# Fitting a helical minibinder to a charged protein surface

How does a small protein grip a surface where positive and negative charges sit beside exposed backbone and small nonpolar patches? Polar groups give up water as they are buried, so they need suitable partners at the right distance. This is the problem posed by a site on a carboxymuconolactone decarboxylase family protein from Nocardioides.

Target sequence: MSGKQRLSFEDVDPTGFEAVKGLERCVRTGGIEPRLLELVRVRASQINGCAYCLDMHNRDARTHGEDQRRLDILPAWRDVPDMFSGREQAALALTEALTRISDEGVSDRVWEDVAMHFHEKQIVRLVLAVATINVWNRVTVSFRQQLPDRA

The binder has 66 residues and meets the target with two helices and their connecting loop.

Starting binder: QKTGAQLAYFFKEFQKIMDDYEEDYQIILKNAKEDGWSEEFLALQKKSLKLYYANEFAELEAKMAQ

Modelled complex:
């Protein structure tokens, strides 16, 4: 808000930028449905306070057909279990646990719920999706990435 | 000419985005076969990929305009 962009990640370290893009490629092509990926990305970005990522992923979620009211309510998803599927709830719980990993890690309850809704390859890709958005959140907040102008 | 060197750089970046899009497209086709994706799910993945790269092109074009 008060500070201008500190660094351009891509300009300063294109090799590092491409490495993170490689992780994103695995996530993007990995067979998790796009609307679920955007919920994961928005939720992690809410917790980490990344304005750039919130601007991007709320827009991307709507482009994939996500309902605005669900996005508005997302931080309180536990209070509205009938608005989110069991699969979505499992992914959101995992997202919160991994994003706040120092609190209690990934409990057996969270893991078991994920395992009920995702097969092994999907679980790996979901964990990677959460980790990858957390990488983007951290570099973006650290460098104060400017929000893009709207066309 | 300032714009000549900049144009060469941006054309190379455009080609990189095109190559990445093609690579991702081949990856989703491979995963569709290996993991048995429905035609409907594959169509959603293709649409998502198109949207992602449309944004990548738009960001590069915005950089060119500045």
């Amino acid at each position: 808000m008060s500070g201008k962009q500190r660094l351009s990640f891509e300009d300063v370290d294109p090799t590092g930028f491409e490495a993170v893009k490689g992780l994103e490629r695995c996530v993007r092509t990995g067979g998790i449905e796009p609307r679920l990926l955007e919920l994961v990305r928005v939720r992690a970005s809410q917790i980490n306070g990344c304005a750039y990522c919130l601007d991007m992923h709320n827009r991307d979620a709507r482009t994939h057909g996500e309902d605005q009211r669900r996005l508005d309510i997302l931080p309180a998803w536990r209070d509205v279990p009938d608005m989110f599927s069991g699969r979505e709830q499992a992914a959101l719980a995992l997202t919160e646990a991994l994003t706040r990993i120092s609190d209690e890690g990934v409990s057996d309850r969270v893991w078991e719920d994920v395992a009920m809704h995702f097969h092994e390859k999907q679980i790996v890709r979901l964990v990677l999706a959460v980790a990858t958005i957390n990488v983007w959140n951290r570099v973006t907040v650290s460098f104060r990435q400017q929000l893009p102008d709207r066309a | 000419q300032k714009t000549g060197a900049q144009l060469a750089y941006f054309f190379k970046e455009f080609q990189k985005i095109m190559d990445d899009y093609e690579e991702d497209y081949q990856i989703i086709l491979k995963n569709a076969k290996e993991d048995g994706w429905s035609e409907e799910f594959l169509a959603l993945q293709k649409k998502s990929l198109k949207l992602y790269y449309a944004n990548e092109f738009a960001e590069l074009e915005a950089k060119m305009a500045q």

All structures and binding outcomes here are computational estimates, with no measurement behind them. Each trial makes one or more replacements in the parent, the best design so far, and is compared with it.

## The helices facing target K21, R25 and H64

Trial 1. Binder E23, in the first helix, rests against target R25 and forms a salt bridge with it. What does the shorter acid of E23D do?

Prediction: The modelled interaction is essentially unchanged, and the parent stays. D23 only grazes target R25, suggesting that this salt bridge is dispensable, perhaps because binder D20 and D24 also pair with that arginine.

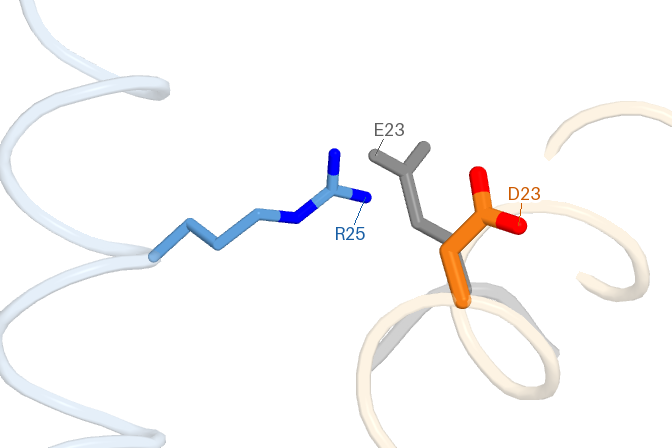
E23D beside target R25, with the old side chain gray, the new one orange and the target blue. Dashes in these pictures mark polar contacts in a single prediction; the discussion ignores those that don't recur across predictions.

Trial 2. In the second helix, binder S48 touches target P34 and H64 and hydrogen-bonds to the histidine. How does S48D fare?

Prediction: The calculation has no real preference, so serine remains. D48 keeps those contacts and forms a salt bridge with target R28, while binder D24 loses its own. The exchange may cancel out.

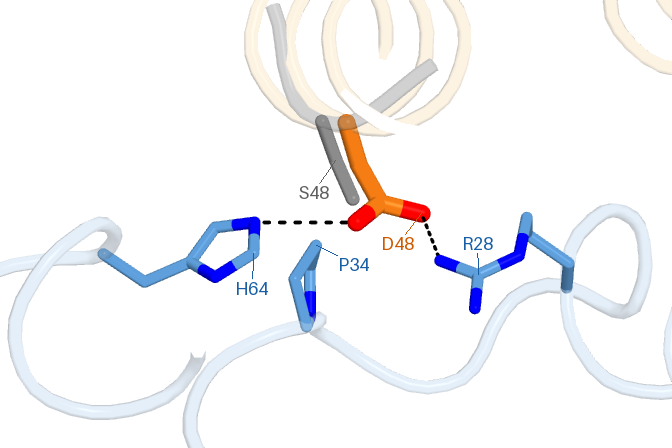
S48D with target R28, P34 and H64.

Trial 3. Binder E56, in the second helix, forms a salt bridge with target K21. What follows from E56I?

Prediction: Binding is expected to stay about the same, and the replacement is not kept. I56 makes no lasting target contact, so the lost ion pair probably contributes little.

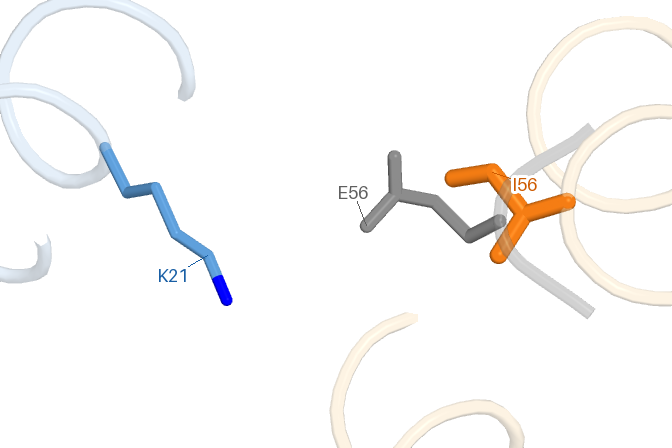
E56I near target K21.

Trial 4. What happens when S48R puts arginine where the binder's serine meets target P34 and H64?

Prediction: This is a far poorer predicted binder and is discarded. R48 still touches both residues but lies near the positive target R41. Repulsion and the extra bulk are plausible causes.

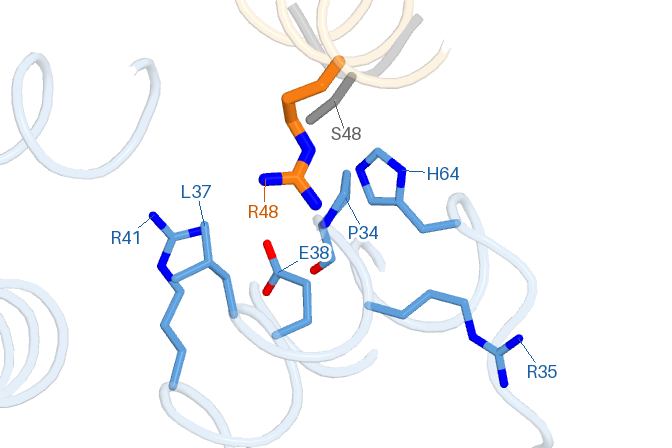
S48R among target P34, E38, R41 and H64.

## Around the binder loop and target R28

Trial 5. Binder K33, in the first helix, has no stable target contact, while F41, in the second, lies against target G31 and E33. What do K33E and F41E do together?

Prediction: Predicted binding hardly moves, and the parent stands. Neither glutamate settles on the target, although binder Q45 now touches target G31. The aromatic ring appears to be unnecessary.

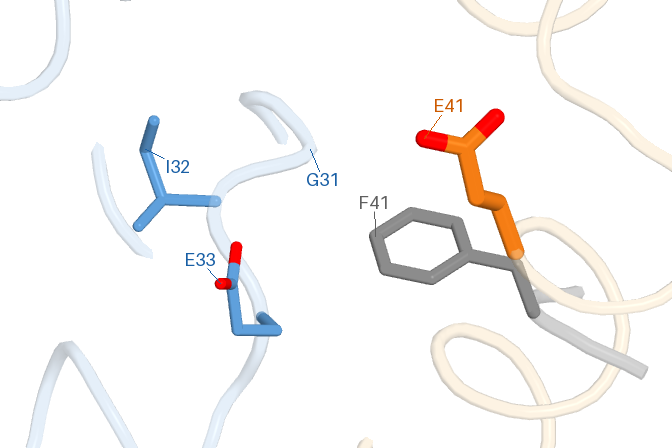
F41E with target G31, I32 and E33.

Trial 6. Binder L49, in the second helix, leans on target R28. What if L49N accompanies F41E, which again removes the ring from target G31 and E33?

Prediction: The pair is neither favored nor disfavored by the calculation and is not adopted. E41 finds no steady partner, N49 only brushes target R28, and binder Y52 loses its hydrogen bond to that arginine. Gains elsewhere, including a salt bridge from binder D35 to target R125, may compensate.

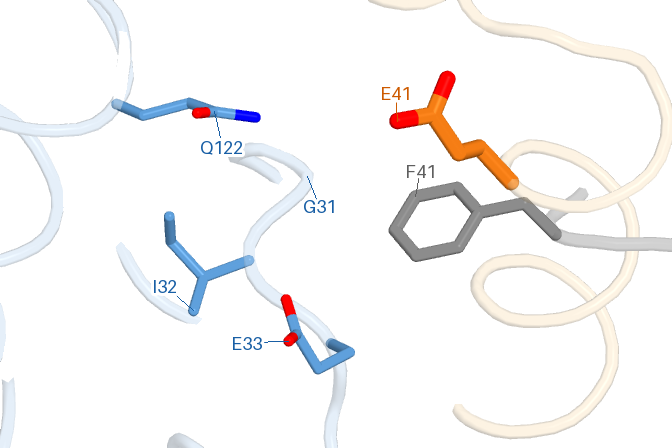
F41E with target G31, I32, E33 and Q122.

Trial 7. Binder I28, in the first helix, touches target T29. Binder Y52, in the second, lies against target R28 and hydrogen-bonds to it. How does I28N with Y52W compare?

Prediction: The modelled interaction gets weaker, so both are dropped. N28 scarcely reaches target T29, and W52 touches target E24 and R28 without the hydrogen bond. Binder L49 and E56 also lose contacts. Either replacement could be responsible.

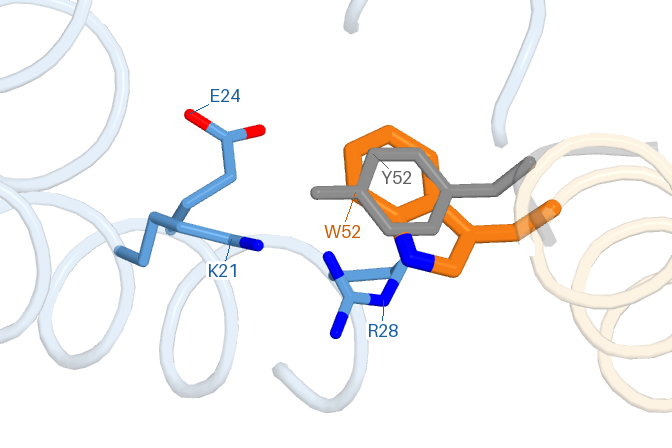
Y52W with target K21, E24 and R28.

Trial 8. What does F41N do alone, putting a small amide where the binder's ring meets target G31 and E33?

Prediction: It is predicted to improve binding, and this design becomes the parent. N41 hydrogen-bonds to the backbone of target G31, as binder Q45 now does too, and binder W37 gains contact with target G30. Glycine leaves backbone accessible, which probably suits an amide, able to donate a hydrogen bond, better than phenylalanine or glutamate.

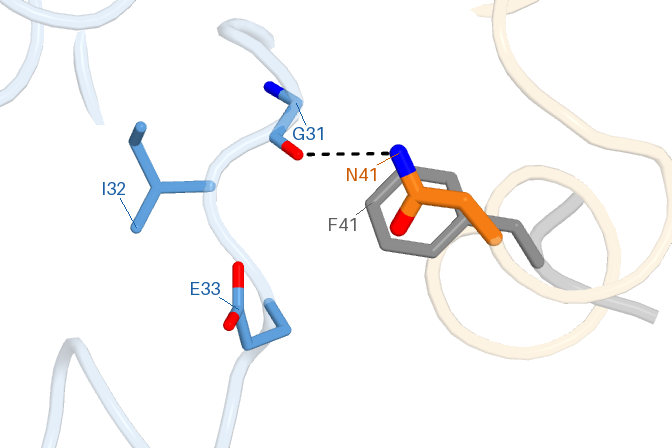
F41N with target G31, I32 and E33.

Trial 9. In the binder's loop, W37 covers target G30 and G31. What is the effect of W37I?

Prediction: The variant is expected to be a weaker binder, and tryptophan stays. I37 reaches only target G31, and the hydrogen bonds from binder N41 and Q45 to the backbone of target G31 and I32, respectively, disappear. The broad ring may both cover the glycines and position its neighbours.

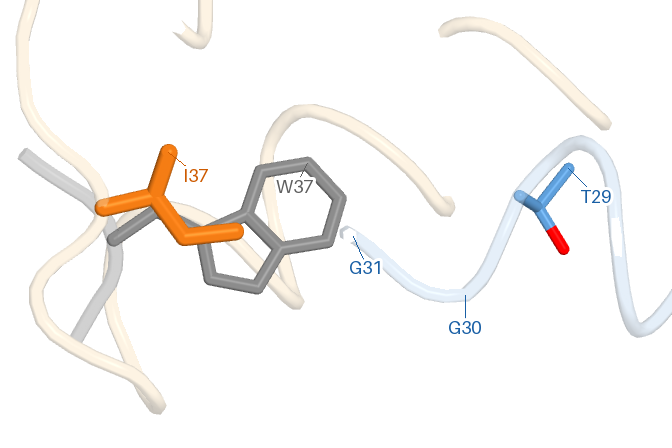
W37I with target T29, G30 and G31.

Trial 10. Binder Y52 offers target R28 both packing and a hydrogen bond. What comes of Y52K?

Prediction: The calculation strongly disfavors it, and the parent is retained. No reliable bound arrangement emerges, so contacts cannot explain the result. Losing the ring and placing a positive charge near an arginine are possible reasons.

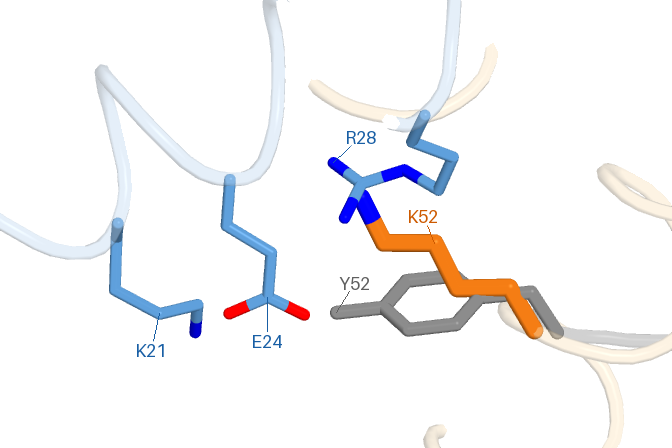
Y52K laid onto the parent's pose, with target K21, E24 and R28.

## The second helix along target P34, D60 and H64

Trial 11. Binder L51 touches target T63, while N55, a turn further along, has no regular partner. What do L51Y and N55K bring?

Prediction: Together they give a better predicted binder, and both are carried forward. Y51 lies against target D60, T63 and H64 and hydrogen-bonds to D60, with which K55 forms a salt bridge. A hydroxyl and a positive charge both plausibly suit this acid, but their contributions cannot be separated.

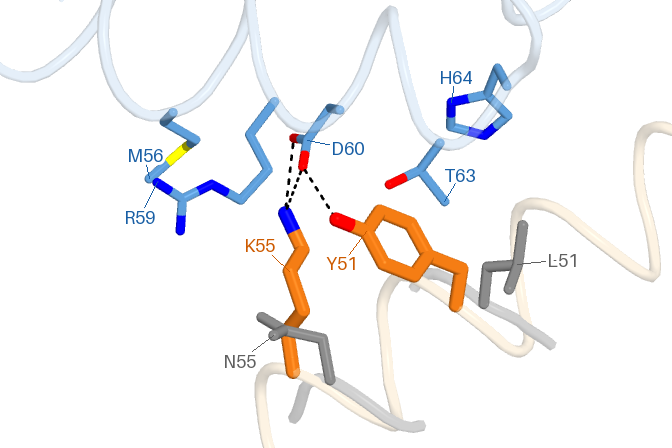
L51Y and N55K with target M56, R59, D60, T63 and H64.

Trial 12. Binder Q45 touches target G31 and hydrogen-bonds to the backbone there and at target I32. How does the nonpolar replacement Q45L fare?

Prediction: Expected binding is much the same, leaving the parent in place. L45 rests on target G31 and P34. Nonpolar contact with the proline may offset the lost hydrogen bonds.

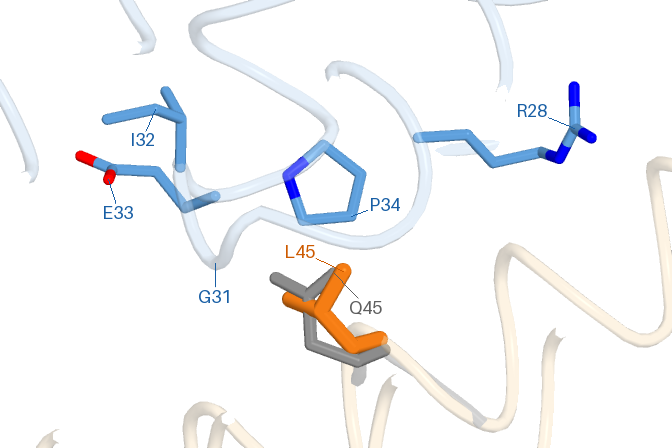
Q45L with target G31, I32 and P34.

Trial 13. In this parent, binder S48 touches target P34 and hydrogen-bonds to target H64. What does S48K change?

Prediction: It is predicted to impair binding and is set aside. K48 touches both residues but hydrogen-bonds to the backbone of target R28 instead of to H64. The contacts give no clear cause, though the arginine result also suggests that a long, positive side chain fits poorly here.

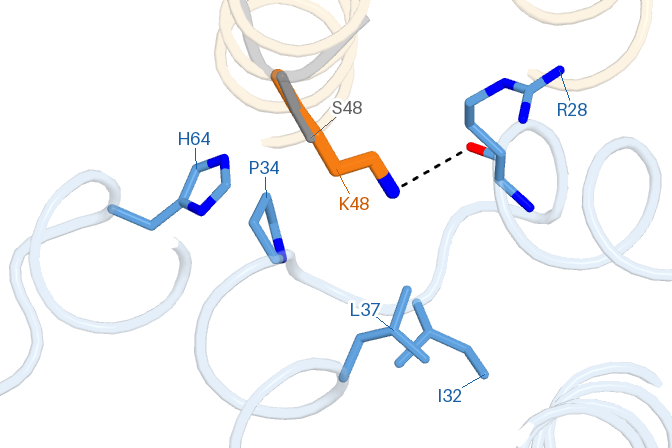
S48K with target R28, P34 and H64.

Trial 14. Binder W37 lies over target G30 and G31, and binder S48 meets target P34 and H64. What results from W37M with S48E?

Prediction: The modelled interaction gets much weaker, and neither is kept. M37 misses target G30. E48 retains the hydrogen bond to target H64 but approaches the negative target E38, a repulsion not seen with the shorter aspartate. Lost loop packing, repulsion or both may be responsible.

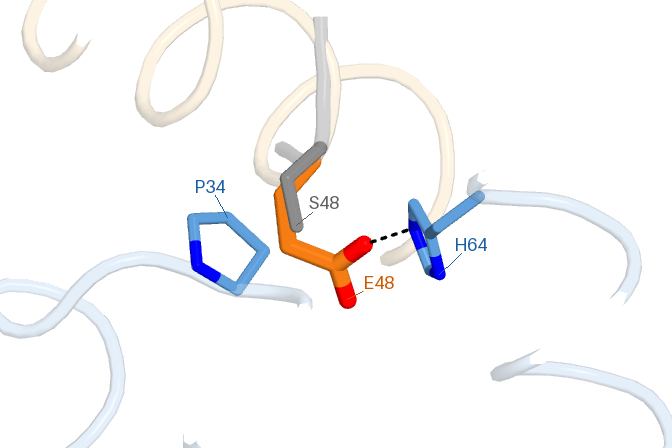
S48E with target P34 and H64.

Trial 15. Q45N shortens the binder amide that hydrogen-bonds to the backbone of target G31 and I32. What is the outcome?

Prediction: The replacement is favored by the calculation and enters the parent. N45 gives up those bonds and sits against target P34. Binder S48 regains packing with target H64, and binder Y52 trades its hydrogen bond to target R28 for one to target E38. Binder D24 and L49 also lose contact with that arginine. The shorter side chain may let the helix settle differently, since its own contacts do not explain the gain.

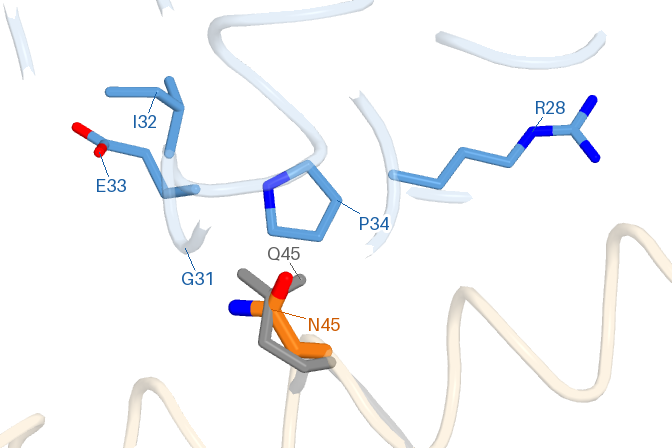
Q45N with target R28, G31, I32 and P34.

Trial 16. Binder K55 forms a salt bridge with target D60. How does K55R, with the same charge, compare?

Prediction: Arginine makes a poorer predicted binder, so lysine stays. R55 keeps the salt bridge and touches target M56, but binder Y52 loses its hydrogen bonds to target E38 and R41. The bulkier group may disturb the tyrosine's placement.

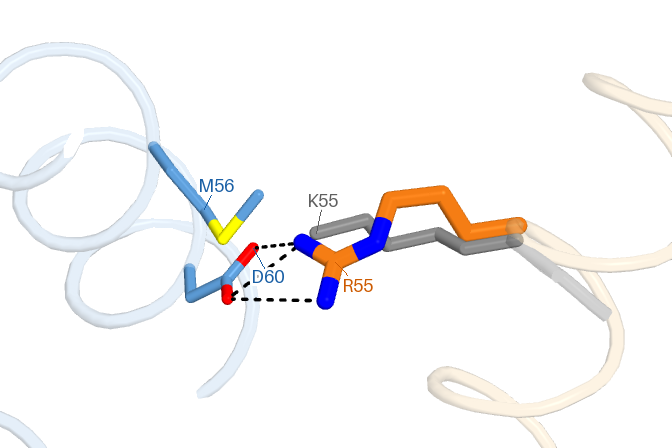
K55R with target M56 and D60.

## The whole interface

The best design comes from trial 15 and carries F41N, Q45N, L51Y and N55K. It is a far better predicted binder than the starting design, and its interface is modelled with confidence.

Final binder: QKTGAQLAYFFKEFQKIMDDYEEDYQIILKNAKEDGWSEENLALNKKSLKYYYAKEFAELEAKMAQ

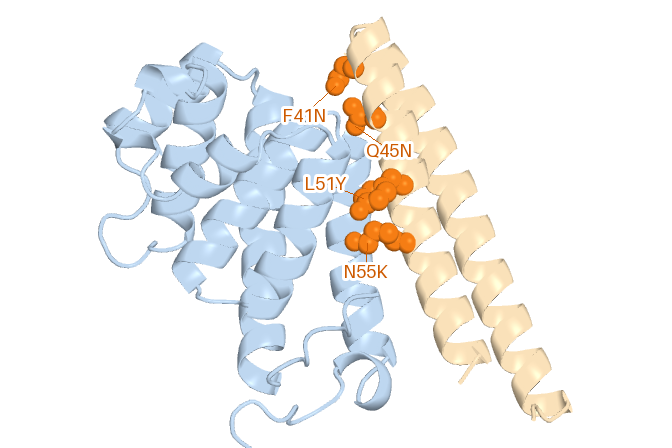
The final complex, with the target pale blue, the binder pale orange and side chains that differ from the start as orange spheres.

For this target, the predictions favor a broad ring at binder position 37 over target G30 and G31, with asparagines at binder 41 and 45 meeting the G31 backbone and P34. They favor tyrosine at binder 52, among target R28, E38 and R41, and the combination of binder Y51 and K55 around target D60. Acids on the first helix face target R25, although the salt bridge from binder E23 appears dispensable, as does that from E56 on the second helix.

Binder position 48 does best with a short side chain, serine or aspartate. The calculations argue against lysine or arginine there, and against isoleucine at binder 37, lysine at 52 and arginine at 55. They also disfavor I28N with Y52W and W37M with S48E, each tested only as a pair.